Nanobody design against a DUF6869 domain-containing protein

The target is a DUF6869 domain-containing protein from Iodobacter.

Target sequence: MNQPPVISPELISAWIKIQHAGAESEIADQLWWAWEEVFFFSQKNPEHTFAFILATLREDSSNKIMANLSAGPLEDLIENFGESMIEKIEQEAKTNPLFASLLGGVWQGSTPDEIWSRVTAAWDRRGWDGLPDE

Starting nanobody, numbered sequentially like the target: QVQLQESGGGLVQPGGSLRLSCAASGSITDIYLMGWYRQAPGKQREPVAISASPKRIMYAEPVKGRFTISRDNAQNKVYLQMNSLKPEDTAVYYCWLRLNYPHLKSWGQGTQVTVSS

All structures and outcomes are computational predictions, untested by experiment.

The first step applies p.Pro54Ile/p.Arg56Thr/p.Arg98Gly to the starting nanobody, which serves as the template until bettered. In CDR2, Pro54 has no steady contact, while Arg56 hydrogen-bonds to the backbone of target Ala23 and lies against Ala23, Ala28 and Trp32. CDR3 Arg98 pairs with target Asp76. The variant is a weaker predicted binder than the template. No reliable pose emerges, perhaps because both arginines are lost.

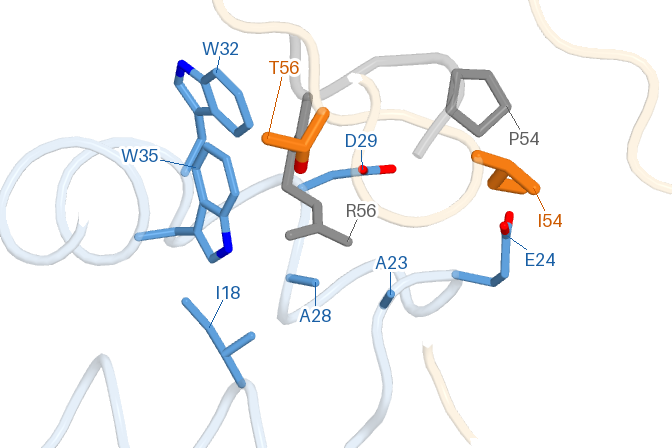
Edits p.Pro54Ile/p.Arg56Thr on the template's pose near target Ala23 and Trp32, with old side chains gray, new ones orange and target residues blue. These views use one predicted model apiece and draw its polar contacts as dashes; the description keeps to bonds found in a majority of the models.

Next, p.Arg56His/p.Lys105Ser replaces the same Arg56 and CDR3 Lys105, which forms salt bridges with target Glu75, Asp76 and Glu79. Predicted binding is about on par with the template, which stays. His56 keeps the Ala23 bond and adds one to target Asp29, while Ser105 only hydrogen-bonds to Glu75. A gain may offset a loss.

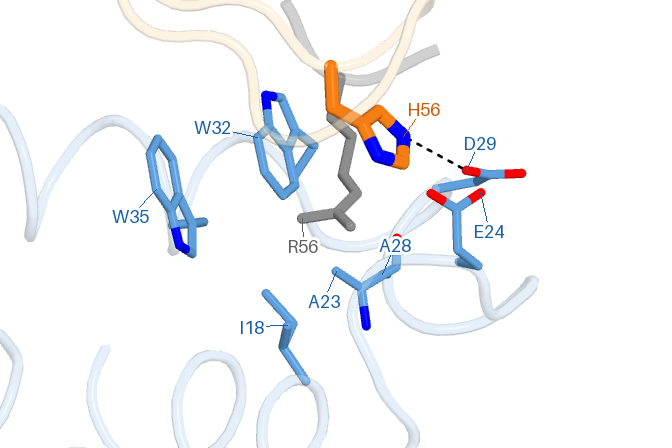
Edit p.Arg56His near target Ala23, Asp29 and Trp32.

The pair p.Arg56His/p.Met58Ala repeats the histidine and shortens CDR2 Met58, which rests on target Glu36 and Phe39. The modelled interface is far more stable, and this variant becomes the template. Ala58 touches target Glu36 and Phe40, framework Pro47 reaches target Phe40 and Gln43, and the binder's Ile57 backbone bonds to target Trp32. Alanine may let the surfaces close, although neither edit is tested alone.

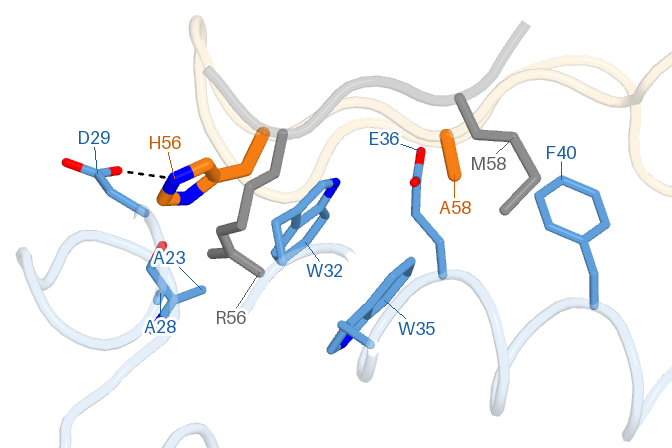
Edits p.Arg56His/p.Met58Ala near target Trp32, Glu36 and Phe40.

In p.His56Phe/p.Arg98Phe, phenylalanines replace His56, hydrogen-bonded to target Ala23 and Asp29, and Arg98, now bonded to the backbone of target Ala71. The edits are predicted to hinder binding. Phe56 lies against target Ala23 and Trp32 and Phe98 grazes Ala71, but neither ring can donate a hydrogen bond, a likely cost.

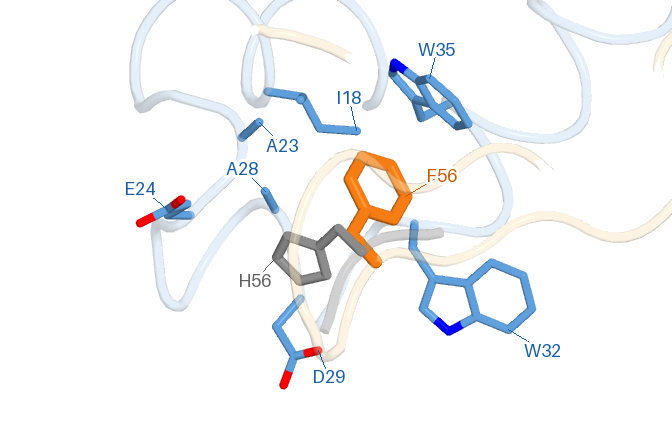
Edit p.His56Phe near target Ala23, Asp29 and Trp32.

The step p.Ser53Arg/p.Ala58Asn alters CDR2 Ser53, which brushes target Ala23 and Glu24, and Ala58, seated on target Glu36 and Phe40. This is a much weaker predicted binder, with no dependable pose. Either larger side chain might crowd the interface.

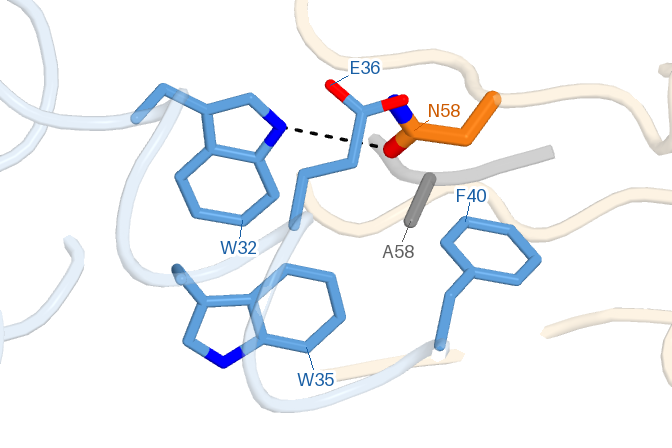
Edit p.Ala58Asn near target Glu36 and Phe40.

With p.Ala52Lys/p.Ile57Leu, two CDR2 neighbours of target Trp32 change: Ala52 touches it, and Ile57 bonds to it through the backbone. The variant is expected to bind more strongly and becomes the template. Lys52 spans target Trp32 and Trp35, Leu57 keeps the backbone bond, and CDR1 Leu33 gains target Phe39. Lysine's long chain suits aromatic faces, which may outweigh the lost hydrogen bonds from binder Tyr32 and His56 to target Trp35 and Ala23.

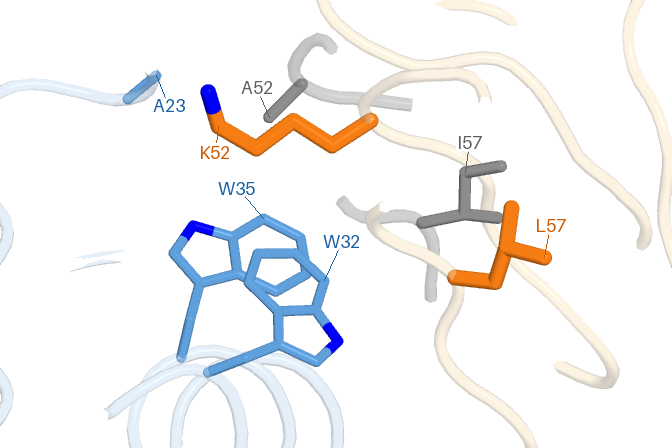
Edits p.Ala52Lys/p.Ile57Leu near target Trp32 and Trp35.

The triple p.Tyr32Gln/p.Ala58Val/p.Tyr59Lys changes CDR1 Tyr32, now just brushing target Trp35, Ala58 on target Glu36 and Phe40, and CDR2 Tyr59, whose backbone bonds to Glu36. The modelled interface is much less stable. Val58 additionally reaches target Trp35 and Phe39, but Gln32 has no steady partner, and Glu36 loses both the backbone bond and a salt bridge with framework Lys64. Branched valine may wedge the surfaces apart.

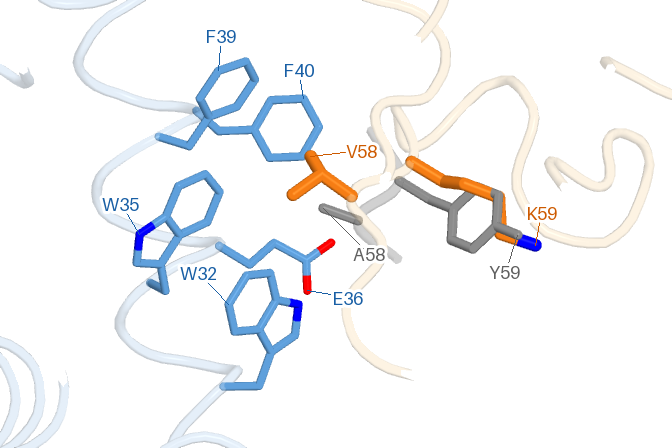
Edits p.Ala58Val/p.Tyr59Lys near target Glu36, Phe39 and Phe40.

In p.Lys55Arg/p.Asn100Ser/p.His103Arg, CDR2 Lys55 gives up a salt bridge with target Asp29. In CDR3, Asn100 lacks steady contacts, and His103 touches target Ala71, Glu75 and Trp107, hydrogen-bonding to Glu75. The edits are predicted to help binding and enter the template. Arg55 bridges target Glu24 and Asp29 and bonds to the Glu24 backbone. Arg103 pairs with Glu75 and bonds to the backbone of target Gly105, while Ser100 stays free. Arginine's broad charged head probably suits these sites by engaging carboxylate and backbone together.

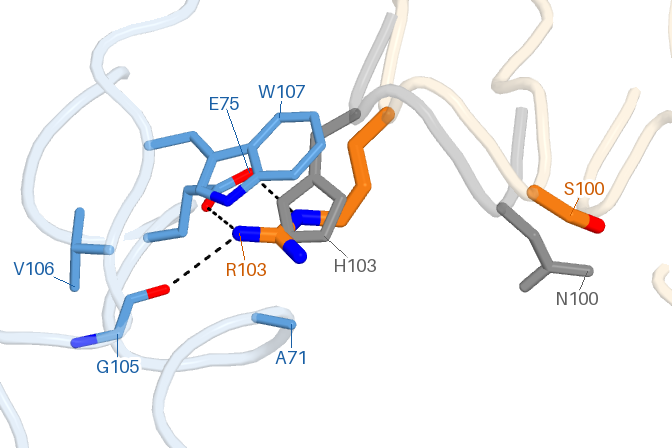
Edits p.Asn100Ser/p.His103Arg near target Glu75, Gly105 and Trp107.

The step p.Tyr32Lys/p.Lys52Ala/p.Arg103His replaces the lightly engaged Tyr32 and reverts Lys52, on target Trp32 and Trp35, and Arg103, held by target Glu75 and Gly105. The variant is a weaker predicted binder. Lys32 finds no partner, Ala52 loses Trp35, and His103 lacks the salt bridge and Gly105 bond, consistent with the longer residues being useful.

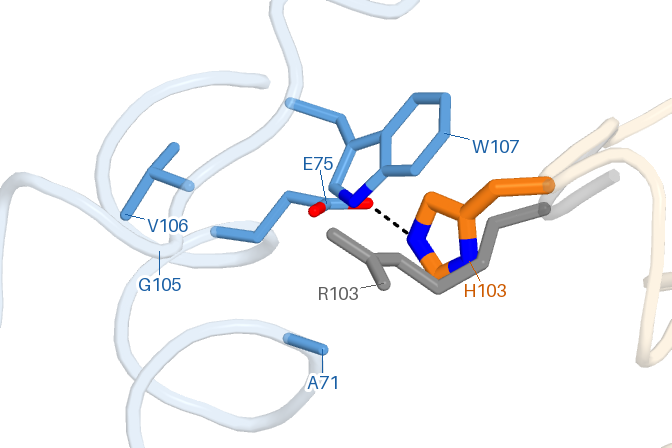
Edit p.Arg103His near target Glu75, Gly105 and Trp107.

Next, p.Leu57Tyr/p.Ala58Arg enlarges Leu57, backbone-bonded to target Trp32, and Ala58, against target Glu36 and Phe40. Much weaker binding is expected. The nanobody adopts a different pose, with Tyr57 disengaged and Arg58 only grazing target Phe39. The original arrangement probably cannot hold this bulk.

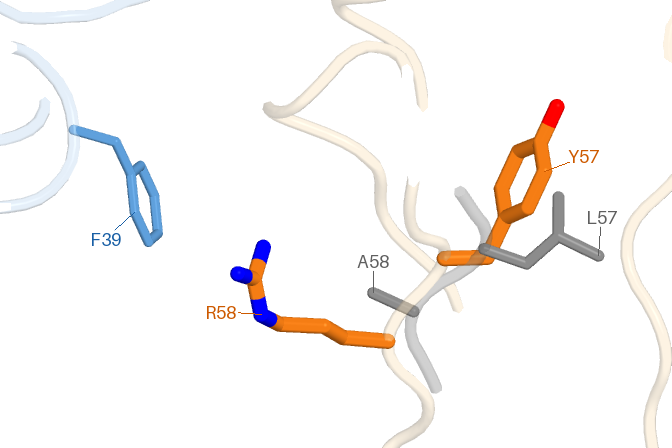
Edits p.Leu57Tyr/p.Ala58Arg near target Phe39, with the old binder laid onto the new pose.

The pair p.Ile50Phe/p.His56Asn changes CDR2 Ile50, against target Phe39, and His56, which touches target Ala28 and Trp32 and bonds to Asp29. The modelled interface is far less stable. Phe50 still meets Phe39, and Asn56 keeps Asp29 and Trp32, losing only Ala28. The contacts do not explain so large a drop.

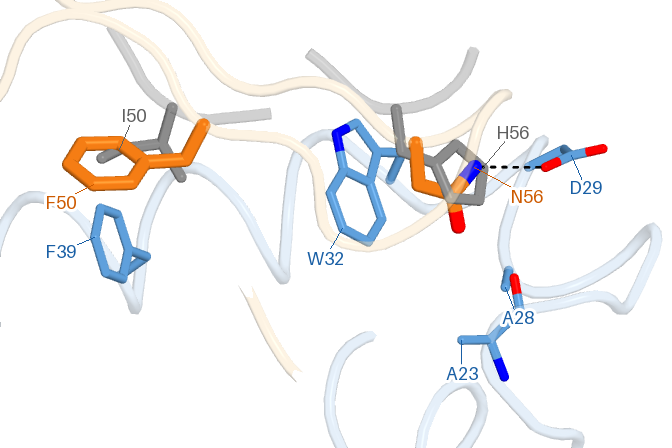
Edits p.Ile50Phe/p.His56Asn near target Asp29, Trp32 and Phe39.

In p.Leu33Pro/p.Tyr101Asp, the outgoing residues are Leu33, on target Trp35 and Phe39, and CDR3 Tyr101, on target Trp107. The edits are predicted to hinder binding severely, and no credible pose is found. Proline may distort CDR1, and aspartate is a poor partner for tryptophan.

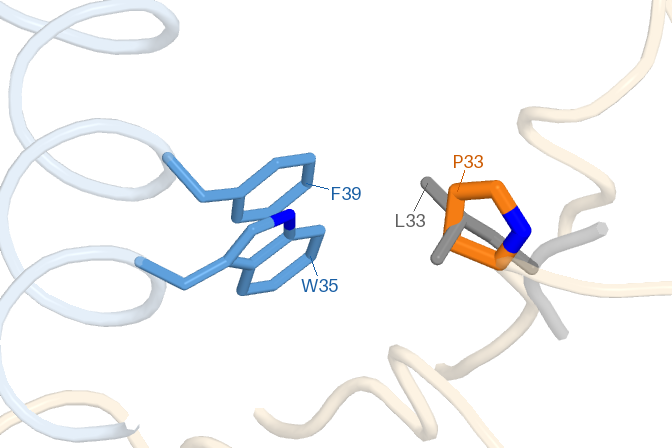
Edit p.Leu33Pro on the template's pose near target Trp35 and Phe39.

The step p.Ile50Val/p.Pro102Val places valines at Ile50, beside target Phe39, and CDR3 Pro102, against target Trp107. This is a weaker predicted binder. Val50 touches target Trp35 as well as Phe39, but Val102 only skims Trp107, and binder Tyr101 leaves it. Proline may hold the loop against that ring.

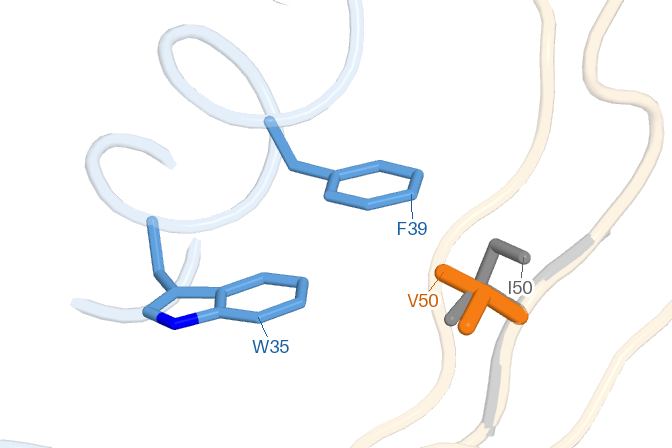
Edit p.Ile50Val near target Trp35 and Phe39.

With p.Arg55Lys/p.Tyr101Pro, the binder exchanges Arg55, paired with target Glu24 and Asp29, and Tyr101, on target Trp107. Weaker binding is expected. Neither new residue makes steady contact, suggesting that charge alone does not replace arginine, although losing the tyrosine could equally be responsible.

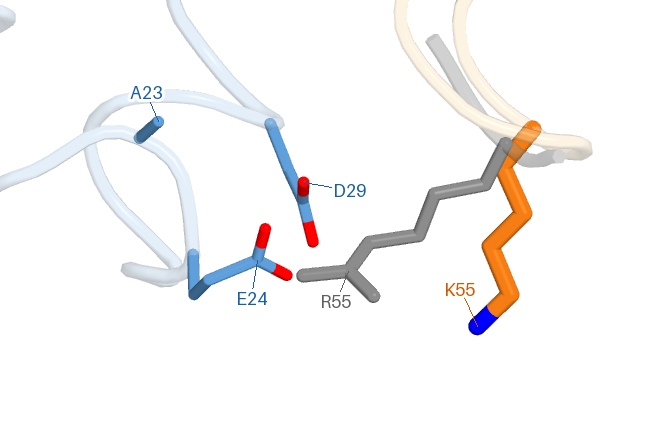
Edit p.Arg55Lys near target Glu24 and Asp29.

The pair p.Ile50Leu/p.Tyr101Asp again alters the residues facing target Phe39 and Trp107, respectively. The modelled interface is much less stable, with no trustworthy pose. Asp101 now accompanies a second such result, perhaps repelled by the acidic target, but Leu50 may also contribute.

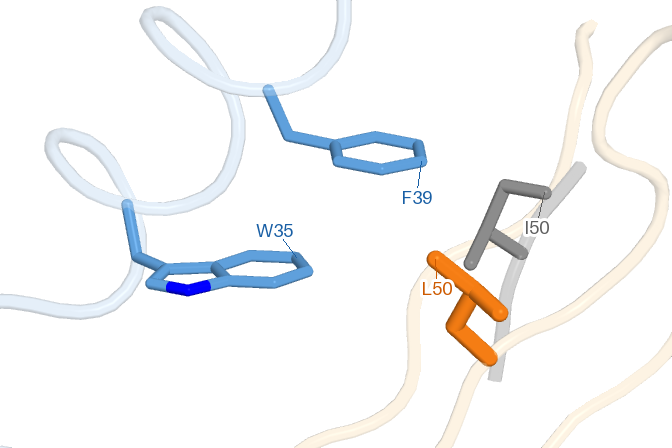
Edit p.Ile50Leu near target Trp35 and Phe39.

In p.Tyr32Met/p.Arg103Lys, the edits fall on Tyr32, at the edge of target Trp35, and Arg103, which contacts target Ala71, Glu75, Gly105 and Trp107. They are predicted to hinder binding greatly. Met32 has no steady contact. Lys103 keeps Glu75 and Trp107 but loses Ala71 and Gly105, and binder Tyr101 leaves Trp107. Lysine may support this loop less well.

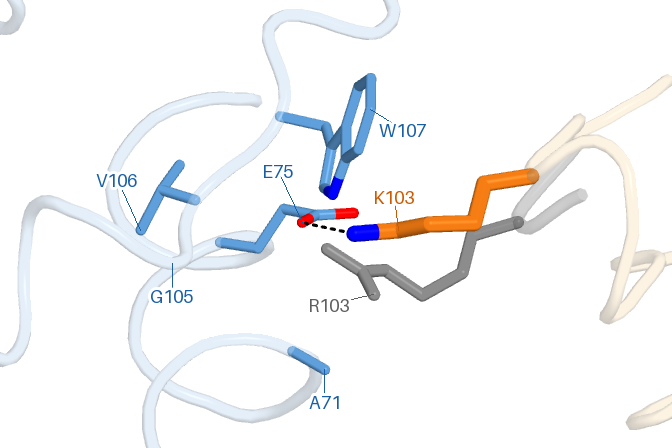
Edit p.Arg103Lys near target Glu75, Gly105 and Trp107.

The step p.Ile50Leu/p.Arg103Tyr changes Ile50, on target Phe39, and Arg103, paired with target Glu75. The variant is a far weaker predicted binder and has no reliable pose. Tyrosine cannot form the salt bridge, but Leu50, recurring with a lost pose, is also suspect.

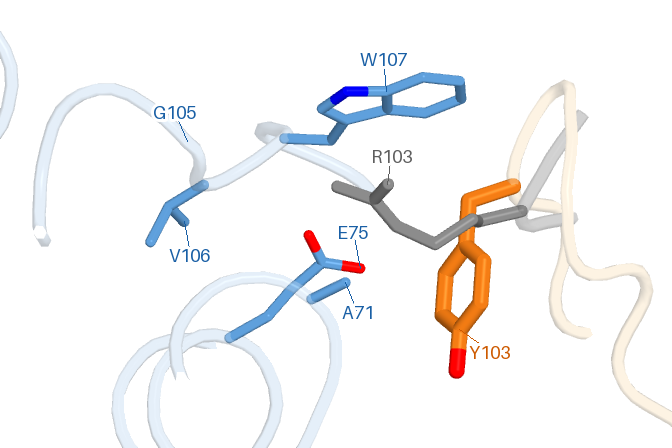
Edit p.Arg103Tyr on the template's pose near target Glu75 and Trp107.

The triple p.Tyr59His/p.Arg98Thr/p.Arg103Lys replaces Tyr59, backbone-bonded to target Glu36, Arg98, now just grazing target Ala71, and Arg103, beside target Glu75. Much weaker binding is expected. The pose shifts, His59 loses the backbone bond, Thr98 is disengaged, and binder Tyr101 leaves target Trp107. Lys103 here keeps all of arginine's partners, so those contacts alone appear insufficient.

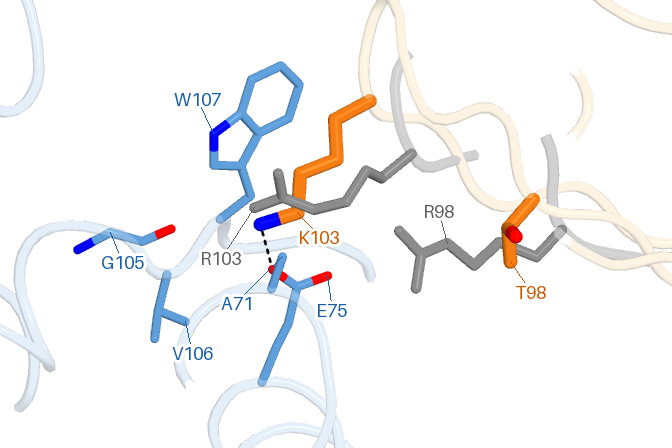
Edits p.Arg98Thr/p.Arg103Lys near target Ala71, Glu75 and Trp107.

The best design carries p.Ala52Lys/p.Lys55Arg/p.Arg56His/p.Ile57Leu/p.Met58Ala/p.Asn100Ser/p.His103Arg. It has a confidently modelled interface and is predicted to bind far better than the start.

Final sequence: QVQLQESGGGLVQPGGSLRLSCAASGSITDIYLMGWYRQAPGKQREPVAISKSPRHLAYAEPVKGRFTISRDNAQNKVYLQMNSLKPEDTAVYYCWLRLSYPRLKSWGQGTQVTVSS

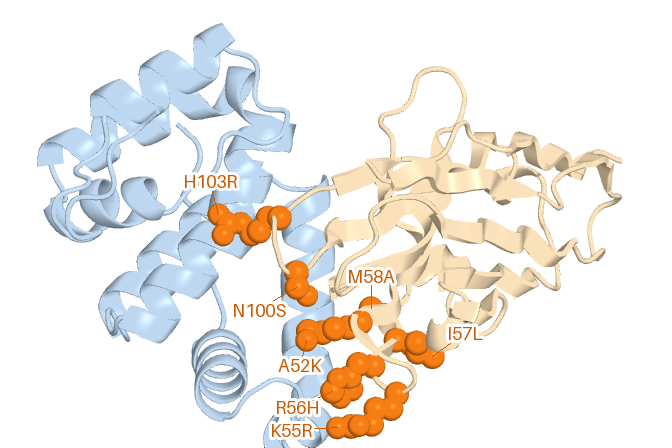
The final complex, with the target pale blue, the binder pale orange and changed side chains as orange spheres.

Because edits always come in groups, individual preferences remain inferences. The predictions favor close packing on the target's Trp32, Trp35, Phe39 and Phe40, with binder Leu33, Pro47, Ile50, a long Lys52 and a small Ala58, and with backbone bonds from positions 57 and 59. The acidic residues call for hydrogen-bond donors, mostly cationic: binder Arg55 and His56 toward target Glu24 and Asp29, Lys64 toward Glu36, and Arg103 and Lys105 toward Glu75, Asp76 and Glu79. Target Trp107 is best covered by binder Tyr101, Pro102 and Arg103. The predictions disfavor variants that enlarge binder position 58, place aspartate at 101, exchange Arg55 or Arg103 for lysine, or replace Tyr32, Ile50 or Tyr59.